# Mutating a nanobody against a flagellar associated protein from Scenedesmaceae

Target sequence: MSCSPNKADKDPQLEESDFDRETARLTVRMLTARAAGVVLQNVAQVDDFKAAWLQEHFKQNPPIEGNDFLTNLLEANPVYATDPYTGAAYHINPAAIASAVLVTREALAAKLSKSITPNVQGANISIMRSHLERHTYVSGSNDYVKPSFRQYRNRRQPQQERLTQ

Starting nanobody, numbered sequentially along the chain: QVQLQESGGGLVQAGGSLRLSCAASGTISGVINDGWYRQAPGKQREWVAGIDLGGSAEYADFVKGRFTISRDNAKNTVFLQMNSLKPEDTAVYYCNREIFTPKRYLNPWGKGTQVTVSS

A model of the two together, with the target as the first chain:
Amino acid sequence: MSCSPNKADKDPQLEESDFDRETARLTVRMLTARAAGVVLQNVAQVDDFKAAWLQEHFKQNPPIEGNDFLTNLLEANPVYATDPYTGAAYHINPAAIASAVLVTREALAAKLSKSITPNVQGANISIMRSHLERHTYVSGSNDYVKPSFRQYRNRRQPQQERLTQ
Amino acid sequence: QVQLQESGGGLVQAGGSLRLSCAASGTISGVINDGWYRQAPGKQREWVAGIDLGGSAEYADFVKGRFTISRDNAKNTVFLQMNSLKPEDTAVYYCNREIFTPKRYLNPWGKGTQVTVSS
């Protein structure tokens, strides 16, 4: 079977770069959505009017769109309003909200960067420990033998294109 | 808790100038917006000017070109320079701050300072 002449498929370093770029893009989109949720939750504890405005804006401009969402928010028109029940004047500055999302997603990224590898490794160990503790078998008997931990190294991680961190 | 205290108000003749100050307690970390509002007798409170995290200023149309908002981060103080004052600028002026960190949002108000412009 002759391979297609797609240069991207033939260059391992280009394939690694495409994977890293797509992973970064998806990560930024997820962090933006999470950050927007934190912003909304925090505002809602203090200011129902701003929270309602944010919630409606996020429905029409979903934060999962990542950088596009932030670019659109920076260009949104300011809101000048009076709360009809309290008479309080409101000025909602979309650029300030975008700044809050930017700051928050950077903080979330820093936390993720520190925690992701040990959390994944810990989850993998926990999953494999639980599996082996439930499924160890001694020849033809209901008596189980506790697993030997030294035999688990190759089974703790799925075999894939491994990238050492 | 974050507290805001306005100062610099007083009585001034039309055409005159005043500079309001808003001293904030606590850290400036997390501030995304500072603003000035005013409330005249018998009227609703209205937005006057704002300055965001990056220092970009916005103004209500009725003060544009006459008022300037600024912030001194080292002193944790927000200013409103008011020039060419008119009798209709007579009001209590309040500062307001928006503070956002990943863990909380705060929106404190100052107690206000009276500005009276005589004709």

All structures and binding outcomes described here were computed, not measured.

## Mutant 1: p.Lys103Ile

The starting nanobody was the first incumbent, the design against which mutants were compared. Its Lys103, in the CDR3 loop, only grazed target Asn42. Replacement with isoleucine was a predicted loss for binding. The mutant had no reliable pose, and so light a contact did not explain why.

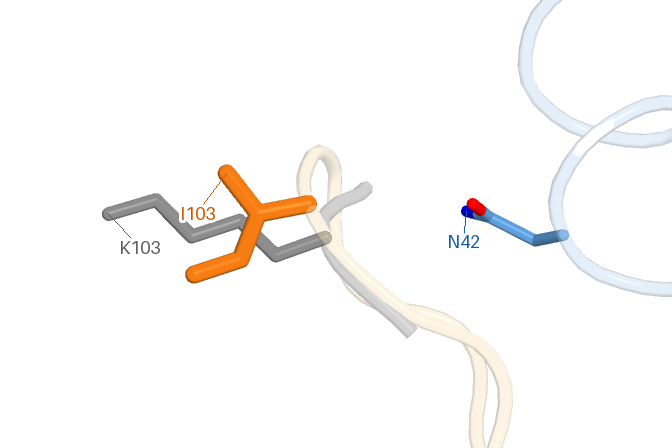
Binder p.Lys103Ile beside target Asn42, with the old side chain gray, the new one orange and target residues blue. The close-ups each come from a single predicted structure, whose polar contacts are dashed; only those that persist from model to model count as bonds in the text.

## Mutant 2: p.Pro102Gly + p.Tyr105Arg

In CDR3, Pro102 made a backbone hydrogen bond to target Asn42 and lay against target Ala107. Binder Tyr105 rested on target Asn42, Val43 and Val46 and hydrogen-bonded to Lys50. Relative to the incumbent, the pair made the nanobody a poorer predicted binder. Its placement was uncertain. Glycine may have loosened the loop, or arginine may have been repelled by target Lys50.

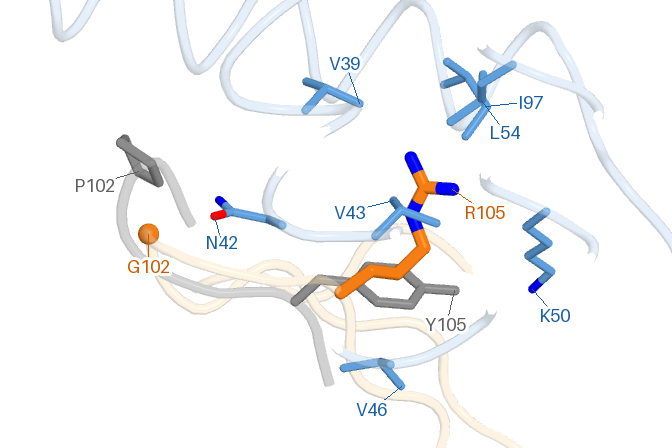
Binder p.Pro102Gly + p.Tyr105Arg laid onto the incumbent's pose, near target Asn42, Val43, Val46 and Lys50.

## Mutant 3: p.Glu58Gln

Glu58, in CDR2, hydrogen-bonded to His91 on a target strand. The binder with glutamine there roughly matched the incumbent in predicted binding and was not carried forward. The hydrogen bond survived, suggesting that it needed a polar partner but no negative charge.

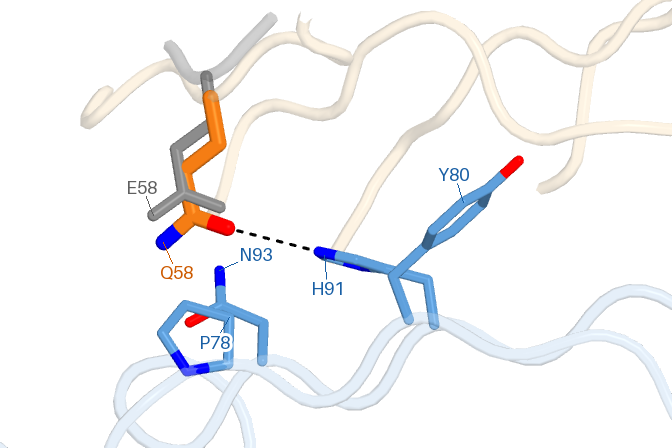
Binder p.Glu58Gln with target Pro78, Tyr80, His91 and Asn93.

## Mutant 4: p.Leu53Phe + p.Tyr105Ser

Leu53, in CDR2, brushed target Ser99, while binder Tyr105 covered the target helix bearing Val43 and Val46. The mutations left the modelled hold on the target looser than the incumbent's. No dependable pose emerged. Serine was probably too small to cover the valines, although the bulkier Phe53 could also have contributed.

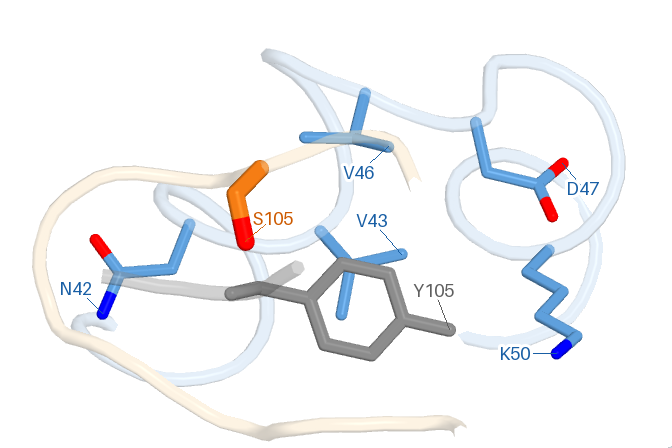
Binder p.Tyr105Ser laid onto the incumbent's pose, beside target Asn42, Val43, Val46 and Lys50.

## Mutant 5: p.Asn33Leu + p.Arg104Asn

Asn33, in CDR1, lightly touched target Asn93 and Ala96, and Arg104, in CDR3, skimmed target Asn42. Together the mutations were a computed loss for binding. The complex could not be modelled with confidence, and neither the lost amide nor the lost charge could be singled out.

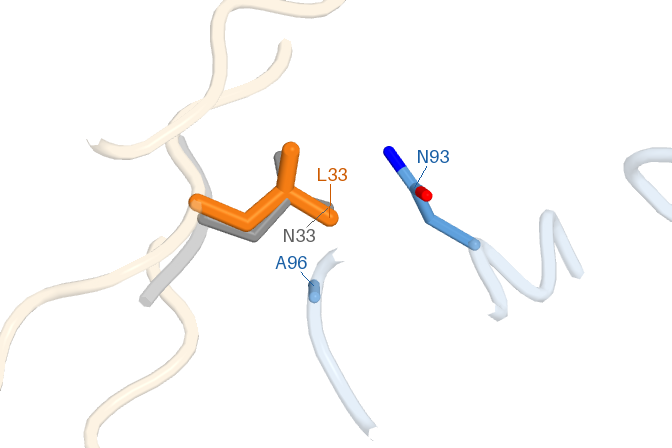
Binder p.Asn33Leu near target Asn93 and Ala96.

## Mutant 6: p.Glu58His + p.Asn107Trp

Binder Glu58 hydrogen-bonded to target His91, and Asn107, in CDR3, made only glancing contact with target Val46, Asp47 and Lys50. The mutations made the nanobody a poorer predicted binder than the incumbent. Its pose was unresolved. Histidine may have missed the hydrogen bond, or tryptophan may have crowded a partly charged surface.

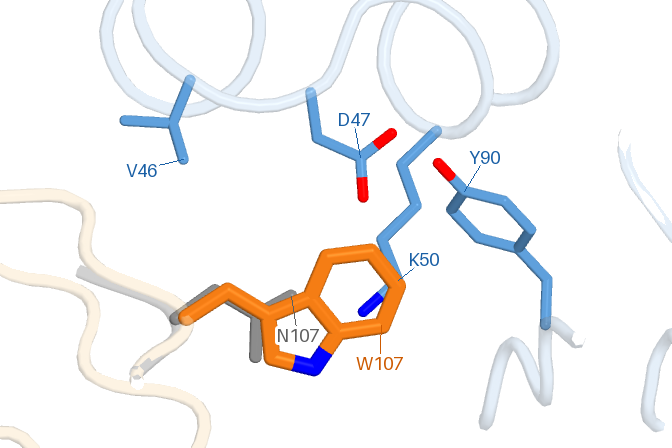
Binder p.Asn107Trp laid onto the incumbent's pose, near target Val46, Asp47 and Lys50.

## Mutant 7: p.Tyr105Trp

Binder Tyr105 combined ring packing on target Val43 and Val46 with a hydrogen bond to Lys50. The binder with tryptophan underperformed the incumbent in the predictions. It had no reliable pose, suggesting that a larger ring without the hydroxyl could not do the same job.

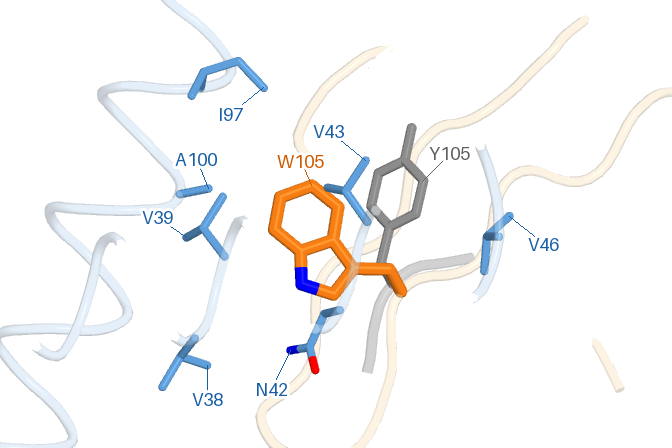
Binder p.Tyr105Trp laid onto the incumbent's pose, among target Val39, Asn42, Val43 and Val46.

## Mutant 8: p.Phe100Leu + p.Pro102His

Phe100, in CDR3, nestled against target Val39, Asn42 and Ala100, while binder Pro102 met target Asn42 and Ala107. The mutations left the predicted hold looser than the incumbent's. No trustworthy pose was found. Losing the aromatic surface, the rigidity of proline, or both could have been responsible.

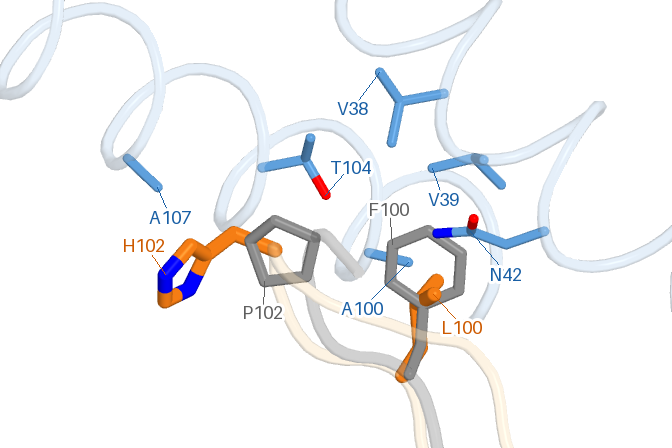
Binder p.Phe100Leu + p.Pro102His with target Val39, Asn42, Ala100 and Ala107.

## Mutant 9: p.Tyr105Phe

This mutation removed only the hydroxyl of binder Tyr105, which hydrogen-bonded to target Lys50. It was a predicted loss for binding. The pose became uncertain even though the ring remained. Since tryptophan had also fared worse, the site appeared to need both tyrosine's shape and its polar tip.

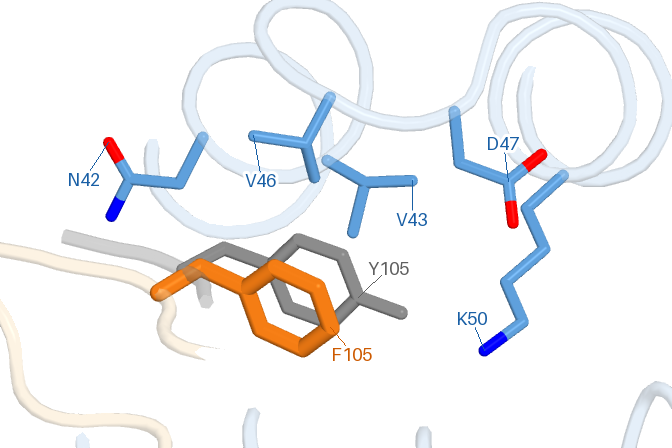
Binder p.Tyr105Phe beside target Asn42, Val43, Val46 and Lys50.

## Mutant 10: p.Arg104Tyr

Binder Arg104 had only a marginal contact with target Asn42. Relative to the incumbent, tyrosine made the nanobody a better predicted binder, and this mutant became the incumbent. Tyr104 still only grazed target Asn42, but binder Ile32 gained packing on target Ala100, and binder Leu53 on target Ser99. The benefit was probably indirect, perhaps through the way CDR3 settled.

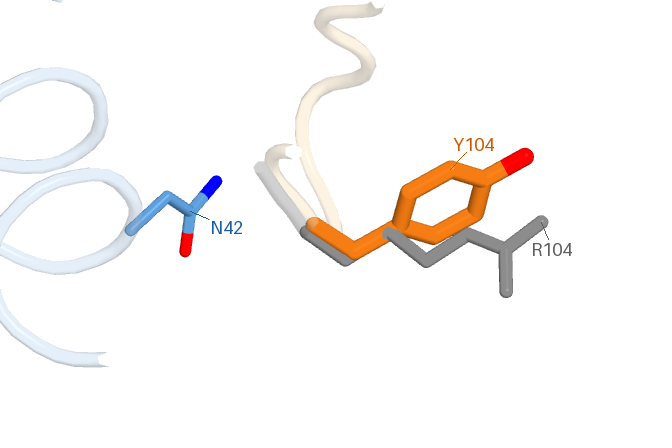
Binder p.Arg104Tyr next to target Asn42.

## Mutant 11: p.Lys103Ile

Binder Lys103, still just brushing target Asn42, was again replaced, now with Tyr104 beside it. The isoleucine mutant was predicted to underperform the incumbent by a wide margin. Again it lacked a reliable pose. Contacts offered no explanation, but a branched hydrophobic residue may have suited this loop position poorly on either background.

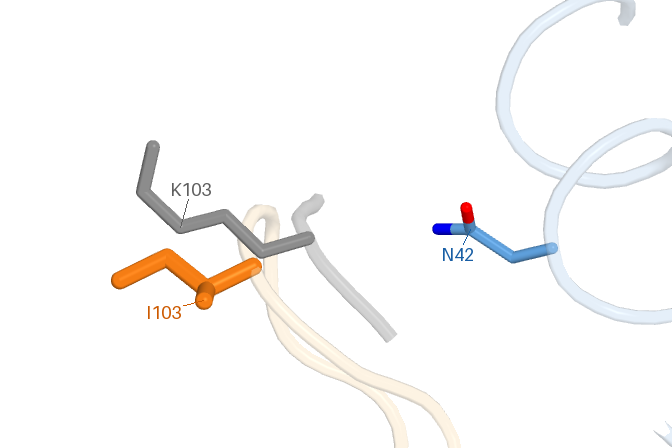
Binder p.Lys103Ile laid onto the incumbent's pose, near target Asn42.

## Mutant 12: p.Asp52Leu

Asp52, in CDR2, scarcely reached target Asn93 and Ala95. Leucine left the modelled hold tighter than the incumbent's, and the mutation was carried forward. Leu52 packed on target Ala95 and Ala96, whose methyl groups probably suited a hydrocarbon better than a carboxylate.

Other contacts shifted too. Binder Tyr37 gained target His91, binder Leu53 lost its packing on target Ser99, and binder Phe100 traded target Val38 and Asn42 for Ile97.

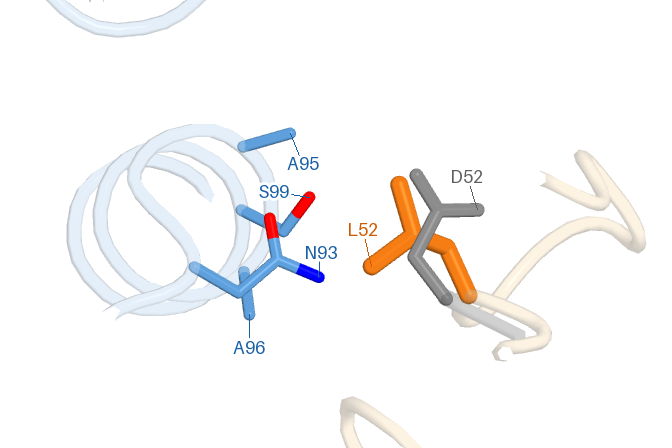
Binder p.Asp52Leu with target Asn93, Ala95, Ala96 and Ser99.

## Mutant 13: p.Leu106Thr

Leu106, in CDR3, made no lasting contact with the target. Threonine there was a large predicted loss for binding. It made no lasting contact either, but binder Phe100 exchanged its packing on target Ile97 for Asn42. Leucine may therefore have supported the loop from within the nanobody.

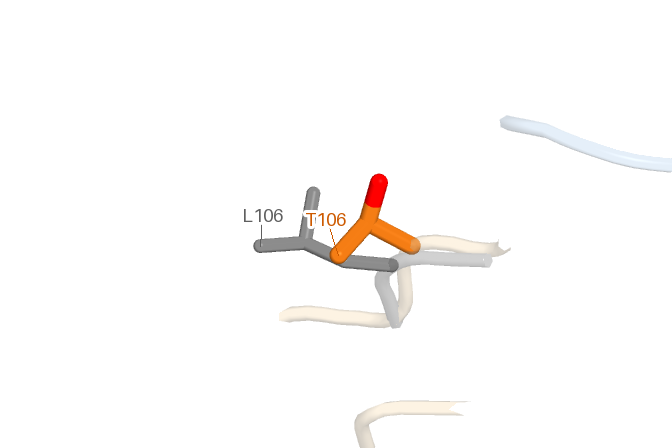
Binder p.Leu106Thr, with no target residue near enough to be drawn.

## Mutant 14: p.Val31Ile + p.Phe100Tyr

Val31, in CDR1, had no persistent target contact, whereas binder Phe100 lay against target Val39, Ile97 and Ala100. The pair made the nanobody a better predicted binder than the incumbent, which it replaced.

Ile31 packed on target Ala96, Ser99 and Val103, while binder Ile32 withdrew from target Ala96, Ser99 and Ala100. Binder Tyr100 kept target Val39 and Ala100 but not Ile97. Binder Pro102 added target Val103 and Thr104, and framework Gln44 reached target Gly87. The longer residue at 31 may have fitted the helix better, but neither mutation was tested alone.

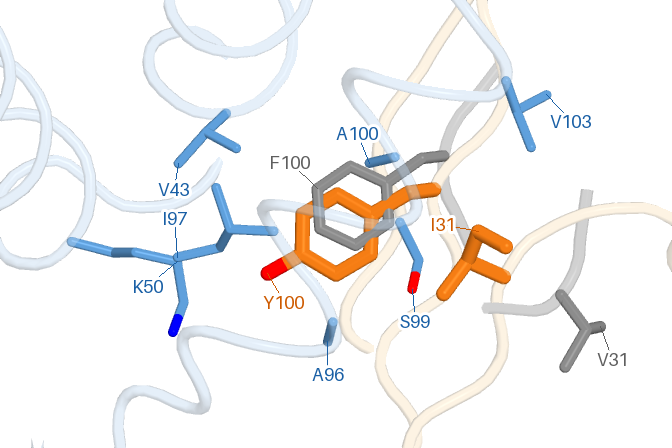
Binder p.Val31Ile + p.Phe100Tyr with target Ala96, Ile97, Ser99, Ala100 and Val103.

## Mutant 15: p.Pro102Arg

Binder Pro102 now lay against target Val103, Thr104 and Ala107, with its backbone bonded to Asn42. The binder with arginine underperformed the incumbent in computed binding.

Arg102 kept the backbone bond and target Ala107, but lost Val103 and Thr104 and approached the like charge of target Lys111. These costs apparently outweighed new packing of binder Ile31 on target Ala100 and binder Glu58 on target Pro78. A need for compact, rigid proline would also fit the earlier glycine and histidine mutants, though both carried second mutations.

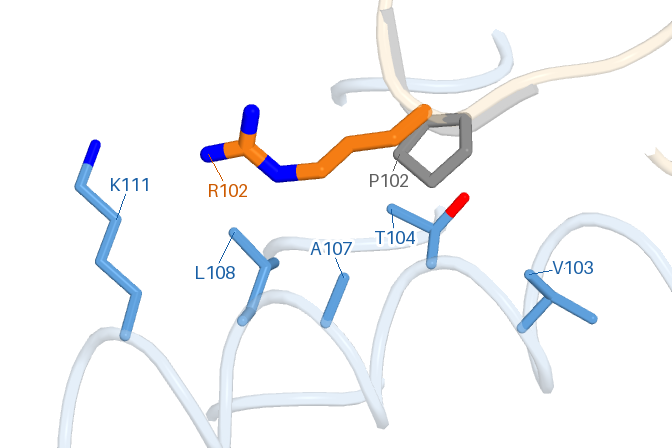
Binder p.Pro102Arg near target Val103, Thr104, Ala107 and Lys111.

## Mutant 16: p.Asn33Gly + p.Glu58Gln

Binder Asn33 by now packed on target Asn93 and Ala96, and binder Glu58 still hydrogen-bonded to target His91. The mutations left the predicted hold much looser than the incumbent's. No credible pose remained. Because p.Glu58Gln alone had been neutral, albeit on an earlier background, the likelier cause was glycine, which removed a side chain and could have made CDR1 more flexible.

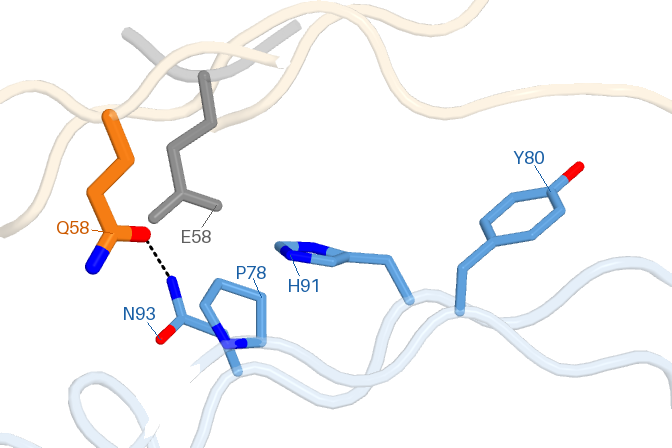
Binder p.Glu58Gln with target Pro78, Tyr80, His91 and Asn93.

## Mutant 17: p.Tyr100Phe + p.Tyr104Arg

Binder Tyr100 rested on target Val39 and Ala100, and binder Tyr104 skimmed target Asn42. Restoring both starting residues was a large predicted loss for binding.

Phe100 kept both contacts and added target Val43 and Ile97, while Arg104 still grazed target Asn42, so the contacts did not explain the loss. The result agreed with the earlier benefit of Tyr104, but left the contribution of the Tyr100 hydroxyl unresolved.

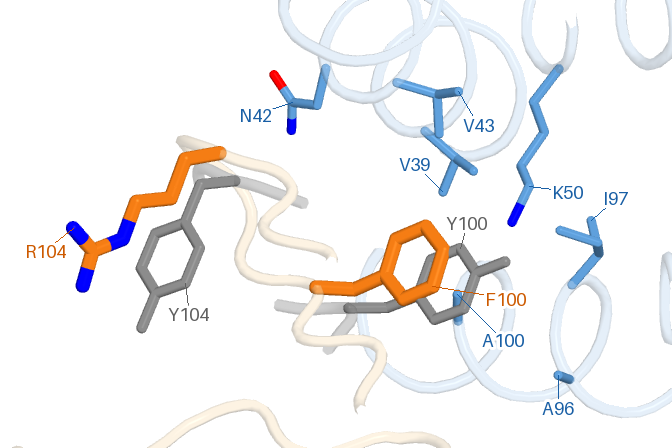
Binder p.Tyr100Phe + p.Tyr104Arg with target Val39, Asn42, Val43, Ile97 and Ala100.

## Mutant 18: p.Tyr100Asn

The ring of binder Tyr100 bridged target Val39 and Ala100. Relative to the incumbent, asparagine made the nanobody a far poorer predicted binder.

Asn100 still touched target Ala100 and hydrogen-bonded to its backbone and to target Thr104, while binder Tyr105 regained a hydrogen bond to target Lys50. Contact with target Val39 was gone, however. The added hydrogen bonds apparently could not replace an aromatic ring on this largely nonpolar surface.

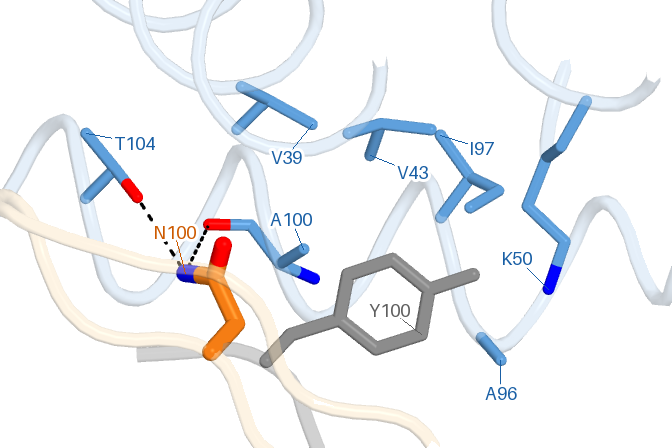
Binder p.Tyr100Asn among target Val39, Ile97, Ala100 and Thr104.

## The final design

The best design was mutant 14, carrying p.Val31Ile + p.Asp52Leu + p.Phe100Tyr + p.Arg104Tyr. It had a confidently modelled interface and was predicted to bind far better than the starting nanobody.

Final sequence: QVQLQESGGGLVQAGGSLRLSCAASGTISGIINDGWYRQAPGKQREWVAGILLGGSAEYADFVKGRFTISRDNAKNTVFLQMNSLKPEDTAVYYCNREIYTPKYYLNPWGKGTQVTVSS

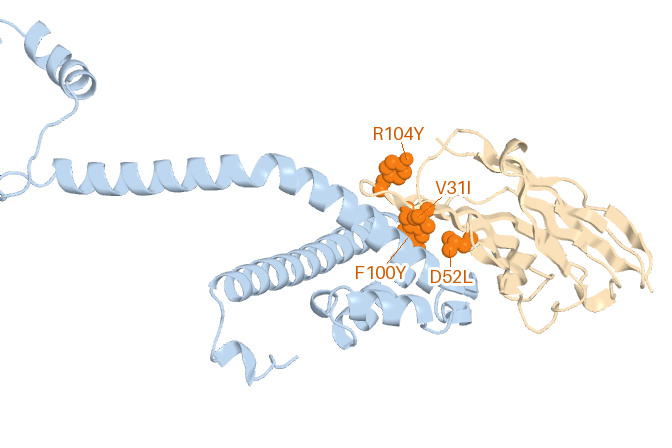
The final complex, with the target pale blue, the binder pale orange and side chains that differ from the start as orange spheres.

## What the target wanted from a binder

The predictions favored nonpolar coverage of the target's helices. Binder Leu52 covered target Ala95 and Ala96, binder Ile31 covered target Ala96, Ser99 and Val103, and binder Pro102 covered target Val103, Thor104 and Ala107. Binder position 100 favored an aromatic ring against target Val39 and Ala100, and position 105 favored tyrosine against target Asn42, Val43, Val46 and Lys50.

Polar contacts completed the modelled interface. Binder Glu98 formed a salt bridge with target Lys50, and the backbone at binder Thr101 and Pro102 hydrogen-bonded to target Asn42. Binder Asn33 lay against target Asn93 and Ala96, and framework Trp47 against target Tyr80 and His91. Glutamate at binder position 58 bonded to target His91, as did glutamine on the starting background.

The predictions also favored binder Lys103, Tyr104 and Leu106, although these hardly touched the target, if at all. They argued against positive charge near target Lys111, a small polar residue at binder position 100, replacement of binder Tyr105 even by another aromatic, and treating lightly contacting CDR3 residues as free to change.